Substitutions in a minibinder designed against a Cohaesibacter phage tail assembly chaperone

The target was the phage tail assembly chaperone protein (E, or 41 or 14) from Cohaesibacter, possibly a single domain of it.

Target sequence: MQINELTGEVSVTLGGKDFTLQATLPRVAALMAELQISGLKQLHFMAAVHDPRLTYAGIKCLAGPDSKGAADGLLFGATSEEADAAIVAALAAGMPEAKSQPGKPGGEATASPSDA

Starting binder sequence: QARQALKELREELKMLDKALKKSMKNVDSFDDGDDDEEFNKIIKQALKKLFKILRKLVIKKMLKKMLN

This is the structural model for those sequences.
């Protein structure tokens, strides 16, 4: 499994087929909609317990259009550890480093106008 | 060749460790409306187990590659 930290792409070979996963906003939204969940914490839990609904939807939704059809050929249980780890790695790579928000620099300019 | 394979193994394991650490940090920061610290611990332990299994698979594949 190869992780491109610059693009957020995760390349993995599952069942002899190559997938490139990327957790873009529309792909993650489609994944959450398919699983009917409202939170990212639940995605991580489902992957960690090898829920096959997450494994399939994760590969299908996070894969680019060229490879997502190949997800239908994945054998249950033969690839689940690698697939679930790739999904989690892609989610992590798709999230920017945790800078909570731009408006919270310590000691930064106060909201007070210099002159009012 | 074995030297190159070991270098590739070390880099892959480093990337996996980095992904695991970032995933566990993200679990603590998600806003699912559930701040149950025990549930966060369960998820993080399961993620550690997931990546431990993957680490074993990566090592096994590399050993097979080296033995040919």
């Amino acid at each position: 499994m190869q992780i491109n930290e610059l693009t957020g792409e995760v390349s993995v070979t599952l069942g002899g087929k190559d997938f490139t996963l990327q957790a873009t906003l529309p792909r993650v939204a489609a994944l959450m909609a398919e699983l009917q969940i409202s939170g990212l914490k639940q995605l991580h839990f489902m992957a960690a317990v090898h829920d096959p609904r997450l494994t399939y939807a994760g590969i299908k939704c996070l894969a680019g259009p060229d490879s997502k059809g190949a997800a239908d050929g994945l054998l249950f249980g033969a690839t689940s550890e690698e697939a679930d780890a790739a999904i989690v790695a892609a989610l992590a790579a798709g999230m920017p480093e945790a800078k909570s928000q731009p408006g919270k620099p310590g000691g930064e300019a106060t909201a007070s106008p210099s002159d009012a | 060749q074995a030297r190159q394979a070991l270098k590739e193994l070390r880099e892959e394991l480093k990337m996996l460790d980095k992904a695991l650490k970032k995933s566990m940090k993200n679990v603590d920061s998600f806003d699912d409306g559930d701040d149950d610290e025990e549930f966060n611990k369960i998820i993080k332990q399961a993620l550690k187990k997931l990546f431990k299994i993957l680490r074993k698979l990566v090592i096994k594949k590399m050993l097979k590659k080296m033995l040919n």

All structures were computed, and every gain or loss reflects how a predictive model judged the variant's interface rather than any measurement.

The first variant combined Ile43Leu and Lys61Arg in the binder's second helix and came out ahead of the starting design in the prediction. Leu43 still packed against the target's His44 and Phe45, though no longer against Lys41, and Arg61 preserved the salt bridge to the target's Glu82. Two packing contacts elsewhere disappeared, so the contacts did not explain the gain. Both substitutions were carried forward in what became the current lead.

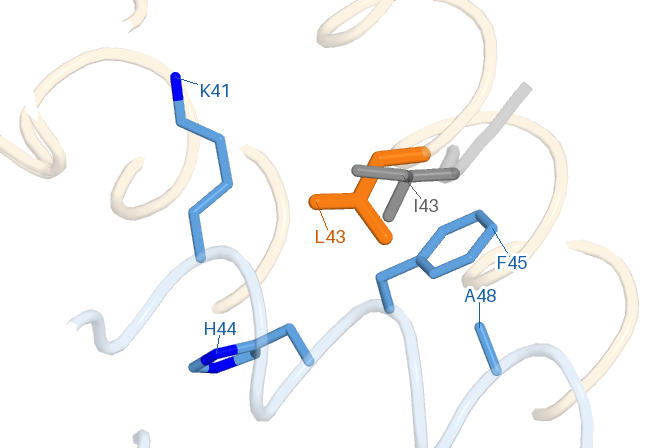
Ile43Leu beside the target's Lys41, His44 and Phe45, with the old side chain in gray, the new one in orange and target residues in blue. Each close-up shows one of several predicted models, with close polar atoms joined by dashes; the text goes by what most predictions agree on, which may be fewer bonds.

Lys22Leu with Leu50Phe scored far below the current lead, and the model could not place the binder reliably. In the first helix, Lys22 had hydrogen-bonded to the backbone of the target's Ala92 and paired with Glu97, neither of which a leucine side chain can do. Leu50, in the second helix, had rested on the target's Glu81, Asp84 and Ala85, where a rigid ring may have fitted poorly.

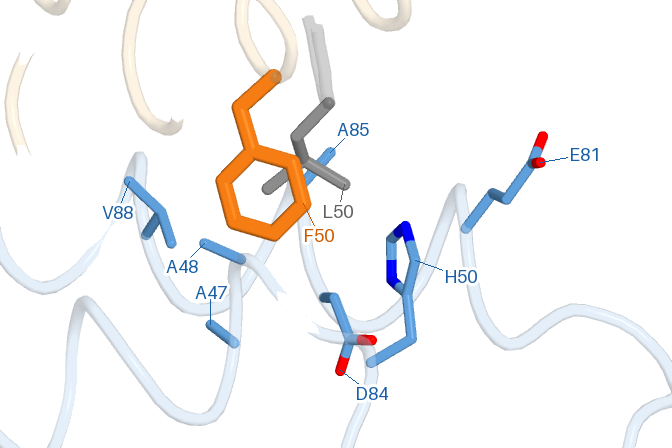
Leu50Phe near the target's Glu81, Asp84 and Ala85.

A variant carrying Leu47Phe and Arg61Glu fell far behind in the prediction, with no dependable bound arrangement. Leu47 had packed against the target's Val88, and phenylalanine would need more room there. Glutamate at position 61 would replace attraction to the target's Glu82 with repulsion. Either could have been responsible.

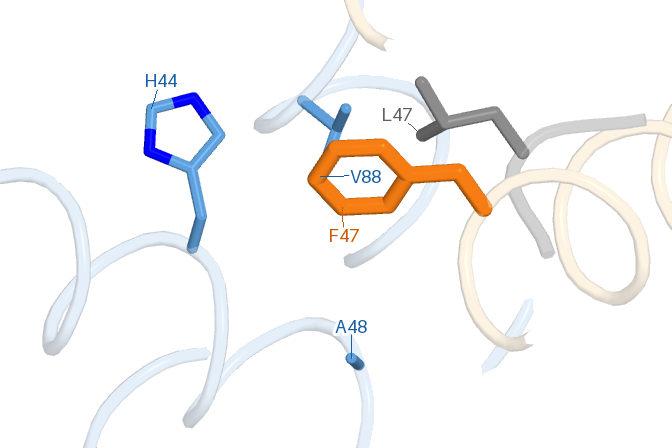
Leu47Phe with the target's His44, Ala48 and Val88.

Ser23Val and Leu43Thr together scored well below the current lead. Val23, in the first helix, packed on the target's Val88 and Ala92, which serine had only grazed, and Thr43 still met His44 and Phe45. The smaller, more polar threonine probably covered those rings less well. Despite new bonds to the target's Lys41, the binder also lost Ala19's packing on Ala89 and Lys22's bonds to Ala92 and Glu97.

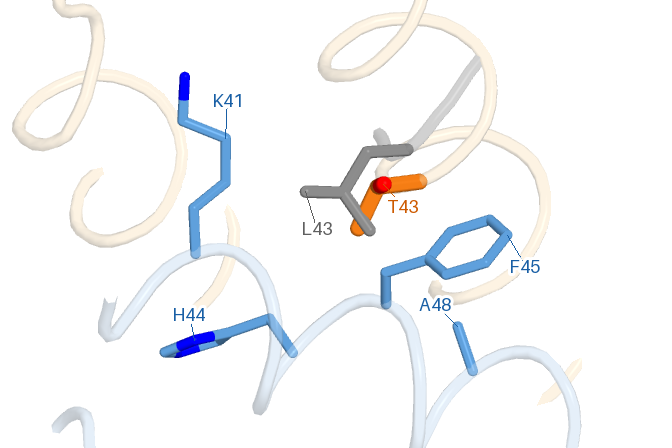
Leu43Thr facing the target's His44 and Phe45.

With Leu43Lys and Leu57Gln, the variant came out far behind in the prediction, and its position on the target was uncertain. Leu57, in the second helix, had hardly reached the target's Glu82. The likelier cause was therefore Lys43, which would bring a positive charge to the patch formed by the target's His44 and Phe45, close to Lys41.

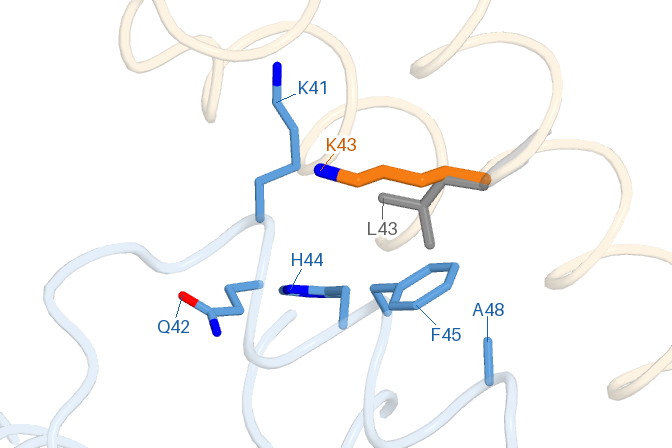
Leu43Lys, laid onto the earlier design's pose, near the target's Lys41, His44 and Phe45.

Pairing Ala19Glu with Ile53Met gave a variant that scored below the current lead. Glu19, in the first helix, kept alanine's contact with the target's Ala89 and reached Ile3, but brought its negative charge close to Glu5. That repulsion plausibly outweighed the extra packing. Met53 lay against the target's Glu81 as isoleucine had, while Lys22 lost its salt bridge to Glu97.

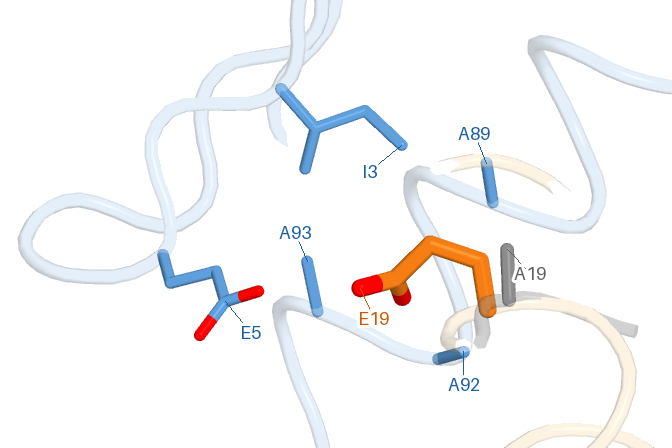
Ala19Glu among the target's Ile3, Glu5 and Ala89.

Met15Arg and Leu50Asn put the next variant far behind in the prediction and left it without a trustworthy docked structure. Met15, in the first helix, had packed on the target's Ile3 and Glu5, and Leu50 on the helix bearing Ala85. Both substitutions made a nonpolar contact residue polar, which presumably made its burial costly.

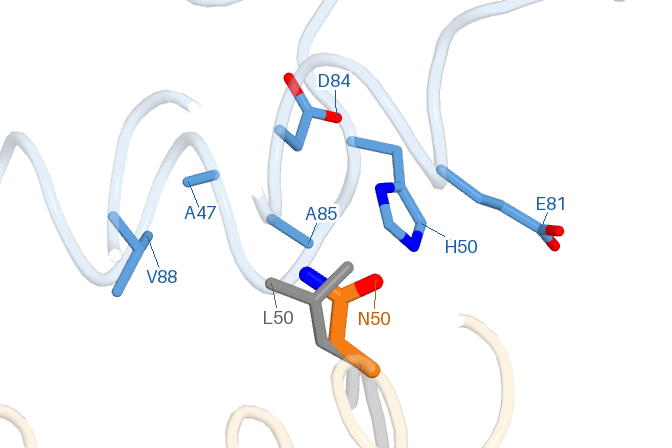
Leu50Asn beside the target's Glu81, Asp84, Ala85 and Val88.

The variant with Glu12Asp and Asn40Ser scored far below the current lead. Glu12, in the first helix, had hydrogen-bonded to the backbone of the target's Met1, whereas aspartate, one carbon shorter, made no lasting contact. Ser40, in the second helix, retained asparagine's hydrogen bond to the target's Lys41. This pointed to lost reach at position 12, although the binder's Lys22, Asp32 and Phe51 also lost contacts.

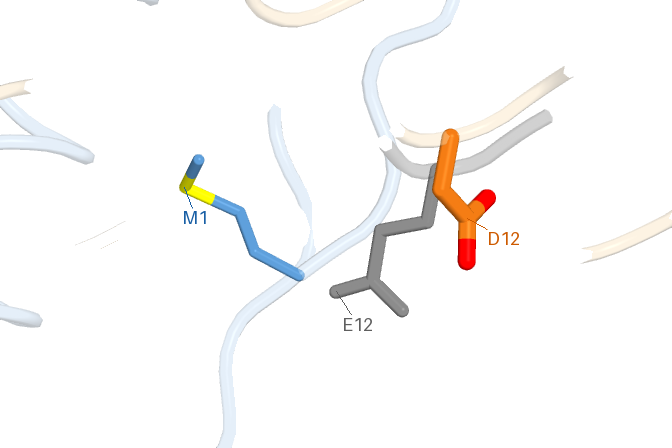
Glu12Asp near the target's Met1.

Met15His with Lys22Arg came out a long way behind in the prediction. His15 only brushed the target's Ile3 and Glu5, against which the flexible methionine had packed. Arg22 hydrogen-bonded to the backbone of the target's Ala92 and Met95 but lacked the salt bridge to Glu97. Conserving the charge had thus not conserved the interaction.

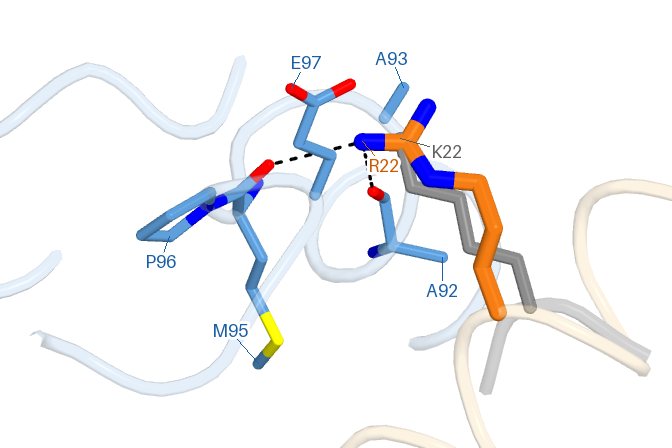
Lys22Arg beside the target's Ala92, Met95 and Glu97.

Met15Ile and Arg55Lys yielded a score far below that of the current lead. Position 55, in the second helix, had no stable contact with either residue. Ile15 kept the target's Ile3 but lost Glu5, and the binder's Ala19, Lys22 and Asn26 each lost a contact further along the first helix. Methionine's long, unbranched shape therefore seemed to matter as well as its hydrophobicity.

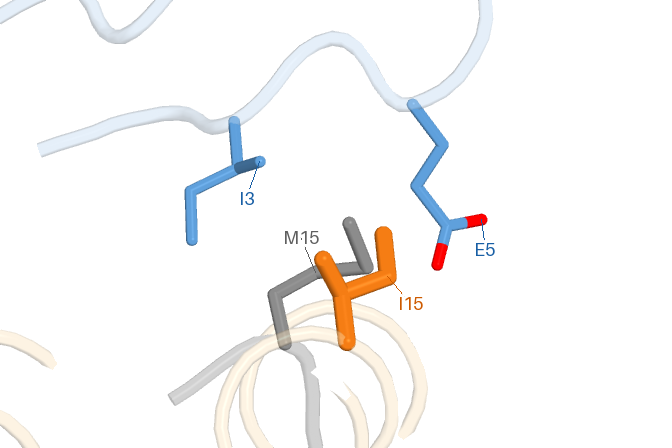
Met15Ile with the target's Ile3 and Glu5.

When Asp32Lys accompanied Leu57Phe, the variant fell far behind in the prediction. Asp32, in the loop between the binder's helices, had packed on the target's Gly39 and Lys41 and hydrogen-bonded to the backbone of Leu40, Lys41 and Gln42. Lys32 kept none of this, probably because its side chain cannot accept hydrogen bonds from backbone amides. Phe57 merely skimmed the target's Glu81.

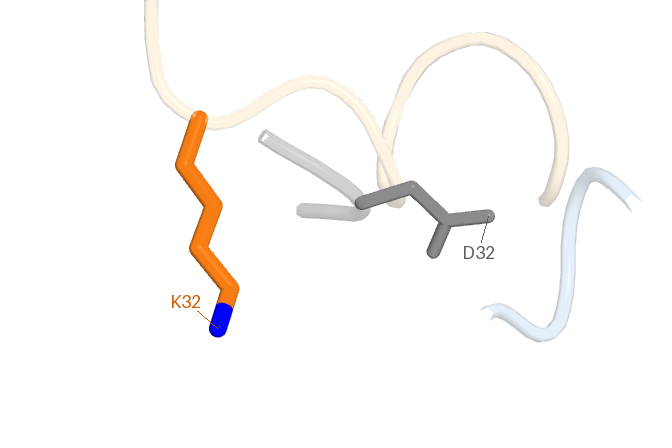
Asp32Lys, with the old binder laid onto the new pose and no target residue near enough to be drawn.

Lys18Ala with Phe30Tyr scored below the current lead. Alanine removed the first helix's salt bridge to the target's Glu5. In the loop, Phe30 had nestled among the target's Leu40, Lys41, His44 and Met95, but Tyr30 retained only Leu40, perhaps because its hydroxyl was hard to accommodate. Lys22 also lost its pairing with the target's Glu97.

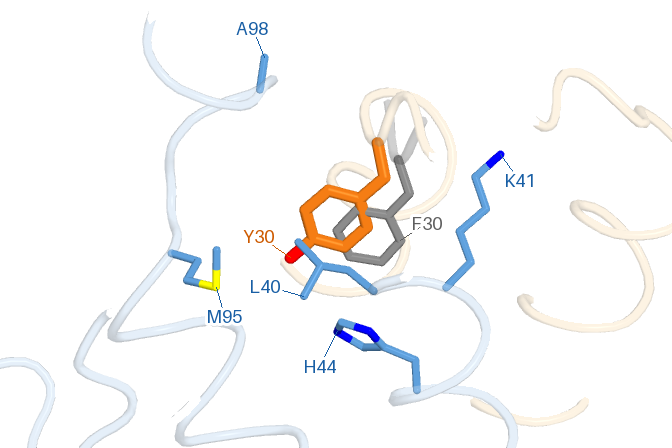
Phe30Tyr near the target's Leu40, Lys41, His44 and Met95.

A variant bearing Leu50Lys and Arg61Lys came out far behind in the prediction, with no credible placement on the target. Lysine at position 61 had paired with the target's Glu82 in the starting design, so suspicion fell mainly on Lys50. Although the target's Glu81 and Asp84 are acidic, this site appeared to require nonpolar packing more than a complementary charge.

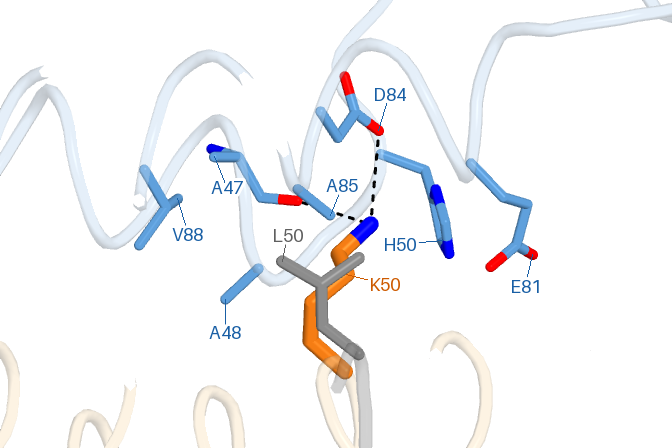
Leu50Lys near the target's Glu81, Asp84 and Ala85.

Ala19Leu with Leu54Ala scored above the current lead. Where Ala19 had touched the target's Ala89, Leu19 packed on Ile3, Ala92 and Ala93, plausibly filling a nonpolar gap. In the second helix, Ala54 gave up most of leucine's contact with the target's Met1, Glu82 and Ala85. The interface also shifted: the binder's Leu16, Lys22 and Leu50 gained Ile3, Met95 and Ala47, respectively, while the Glu12 bond to Met1 and the Lys22 bridge to Glu97 lapsed. Both substitutions entered the current lead, their separate effects unresolved.

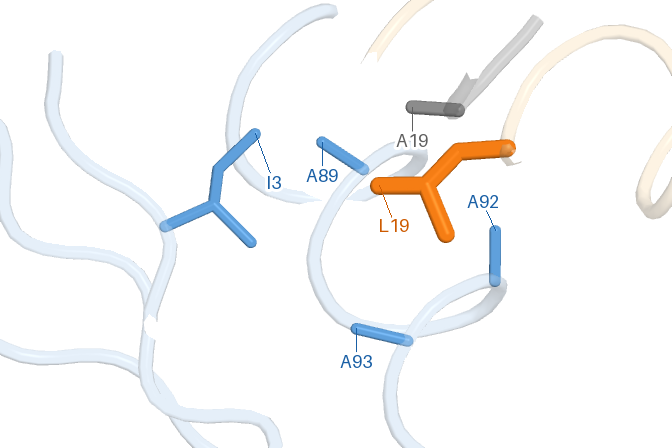
Ala19Leu among the target's Ile3, Ala89, Ala92 and Ala93.

Phe30Thr and Phe39Gln left the variant behind the new lead in the prediction. Thr30 touched only the target's Lys41, and Gln39, in the second helix, lost phenylalanine's packing on Lys41 and Phe45. The binder's Asp32 loosened its hold too. A new salt bridge from Asp36 to the target's Lys41 apparently could not compensate for the missing rings.

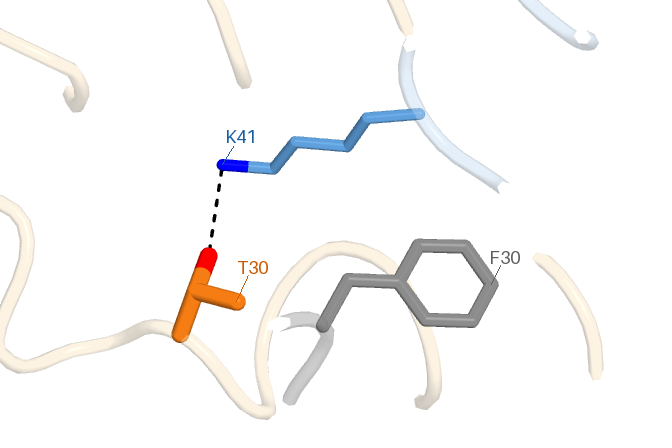
Phe30Thr by the target's Lys41, with the old binder laid onto the new pose.

The combination of Leu47His and Leu50Trp scored far below the current lead. His47 exchanged the target's Val88 for His44. Trp50 spread onto the target's His44 and Ala48 and lost Asp84, while the binder's Asp32 lost contacts with Gly39 and Lys41. The bulky ring may have displaced the binder enough to disturb its loop.

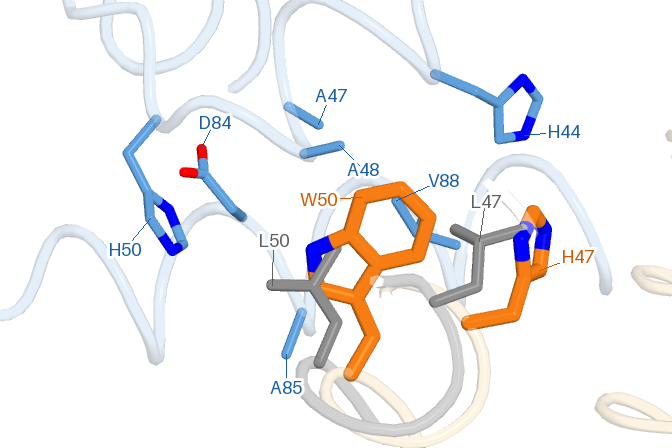
Leu50Trp and Leu47His near the target's His44, Ala47, Ala48, Ala85 and Val88.

Leu19Asp with Asn26Gln came out behind in the prediction. Asp19 kept the target's Ala92 but lost Ile3 and Ala93 and, like glutamate earlier, sat near the similarly charged Glu5. The binder's Met15 lost Ile3, and Lys18 its bridge to Glu5. Gln26, in the first helix, gained packing on the target's Leu40 and Met95, so the acid at position 19 seemed the likelier culprit.

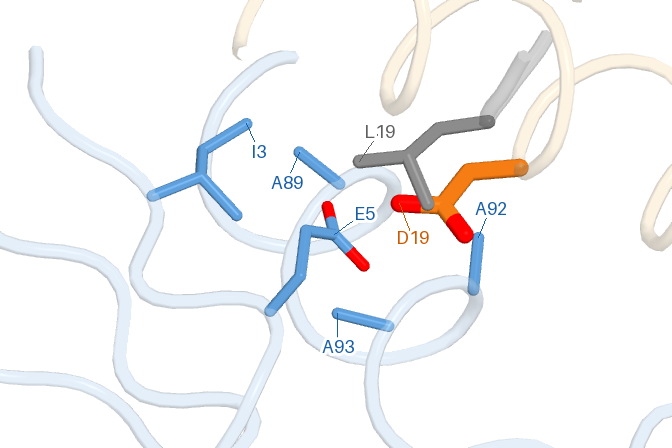
Leu19Asp near the target's Ile3, Glu5, Ala92 and Ala93.

Lys18Leu and Leu57Ile together scored below the current lead. Leu18, like alanine before it, could not pair with the target's Glu5. Leu57 had by now come to pack on the target's Met1 and Glu82, with a backbone-to-backbone hydrogen bond to Met1. Isoleucine kept the packing but not the bond, and the binder's Ile53 and Arg61 also lost contacts.

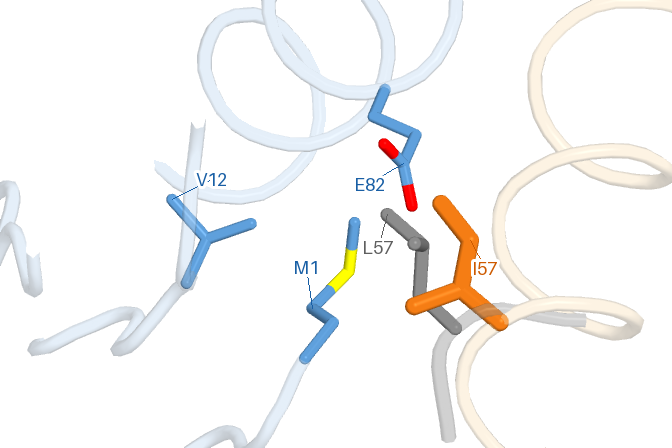
Leu57Ile beside the target's Met1 and Glu82.

Glu12Gln with Phe51Tyr came out ahead of the current lead in the prediction. Glu12 had been only loosely touching the target's Gln2 and Ile3, whereas Gln12 packed on both and hydrogen-bonded to the Ile3 backbone. Glutamine has glutamate's reach but can also donate hydrogen bonds, which may explain the closer fit. Tyr51, in the second helix, stayed on the target's Val88, and the binder's Leu16 and Leu19 gained Met1 and Ala89, respectively. Both substitutions were retained.

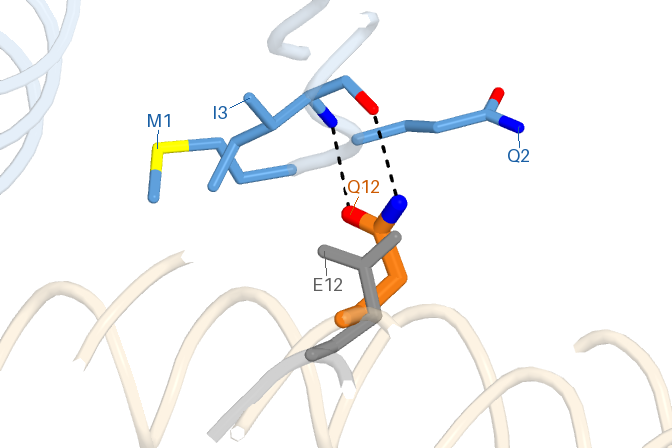
Glu12Gln with the target's Met1, Gln2 and Ile3.

This variant was the best overall, scoring far above the starting design with a confidently predicted interface. It carried Glu12Gln, Ala19Leu, Ile43Leu, Phe51Tyr, Leu54Ala and Lys61Arg.

Final binder sequence: QARQALKELREQLKMLDKLLKKSMKNVDSFDDGDDDEEFNKILKQALKKLYKIARKLVIKRMLKKMLN

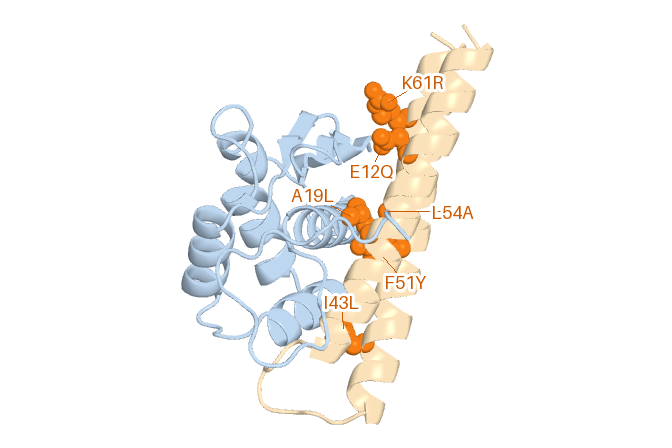
The final complex, with the target in pale blue, the binder in pale orange and the side chains that differ from the start as orange spheres.

Because substitutions came in pairs, the preferences at single positions remained inferences. Along the binder's first helix, the predictions favored a long, neutral hydrogen-bonding residue at 12, methionine at 15 and leucine at 19, all gathered around the target's Ile3. They also favored lysines at 18 and 22, facing the target's Glu5 and the stretch from Ala92 to Glu97. Around the target's Leu40 to Phe45, they favored phenylalanines at binder positions 30 and 39, aspartate at 32 and leucine at 43. The second helix did best with leucines at 47 and 50 against the target's Val88 and its neighbors, and with Leu57 and Arg61 near the target's N-terminus. The predictions argued against acids at 19, polar residues at 15 and 43, a positive charge at 32, and bulky or polar replacements at 47 and 50.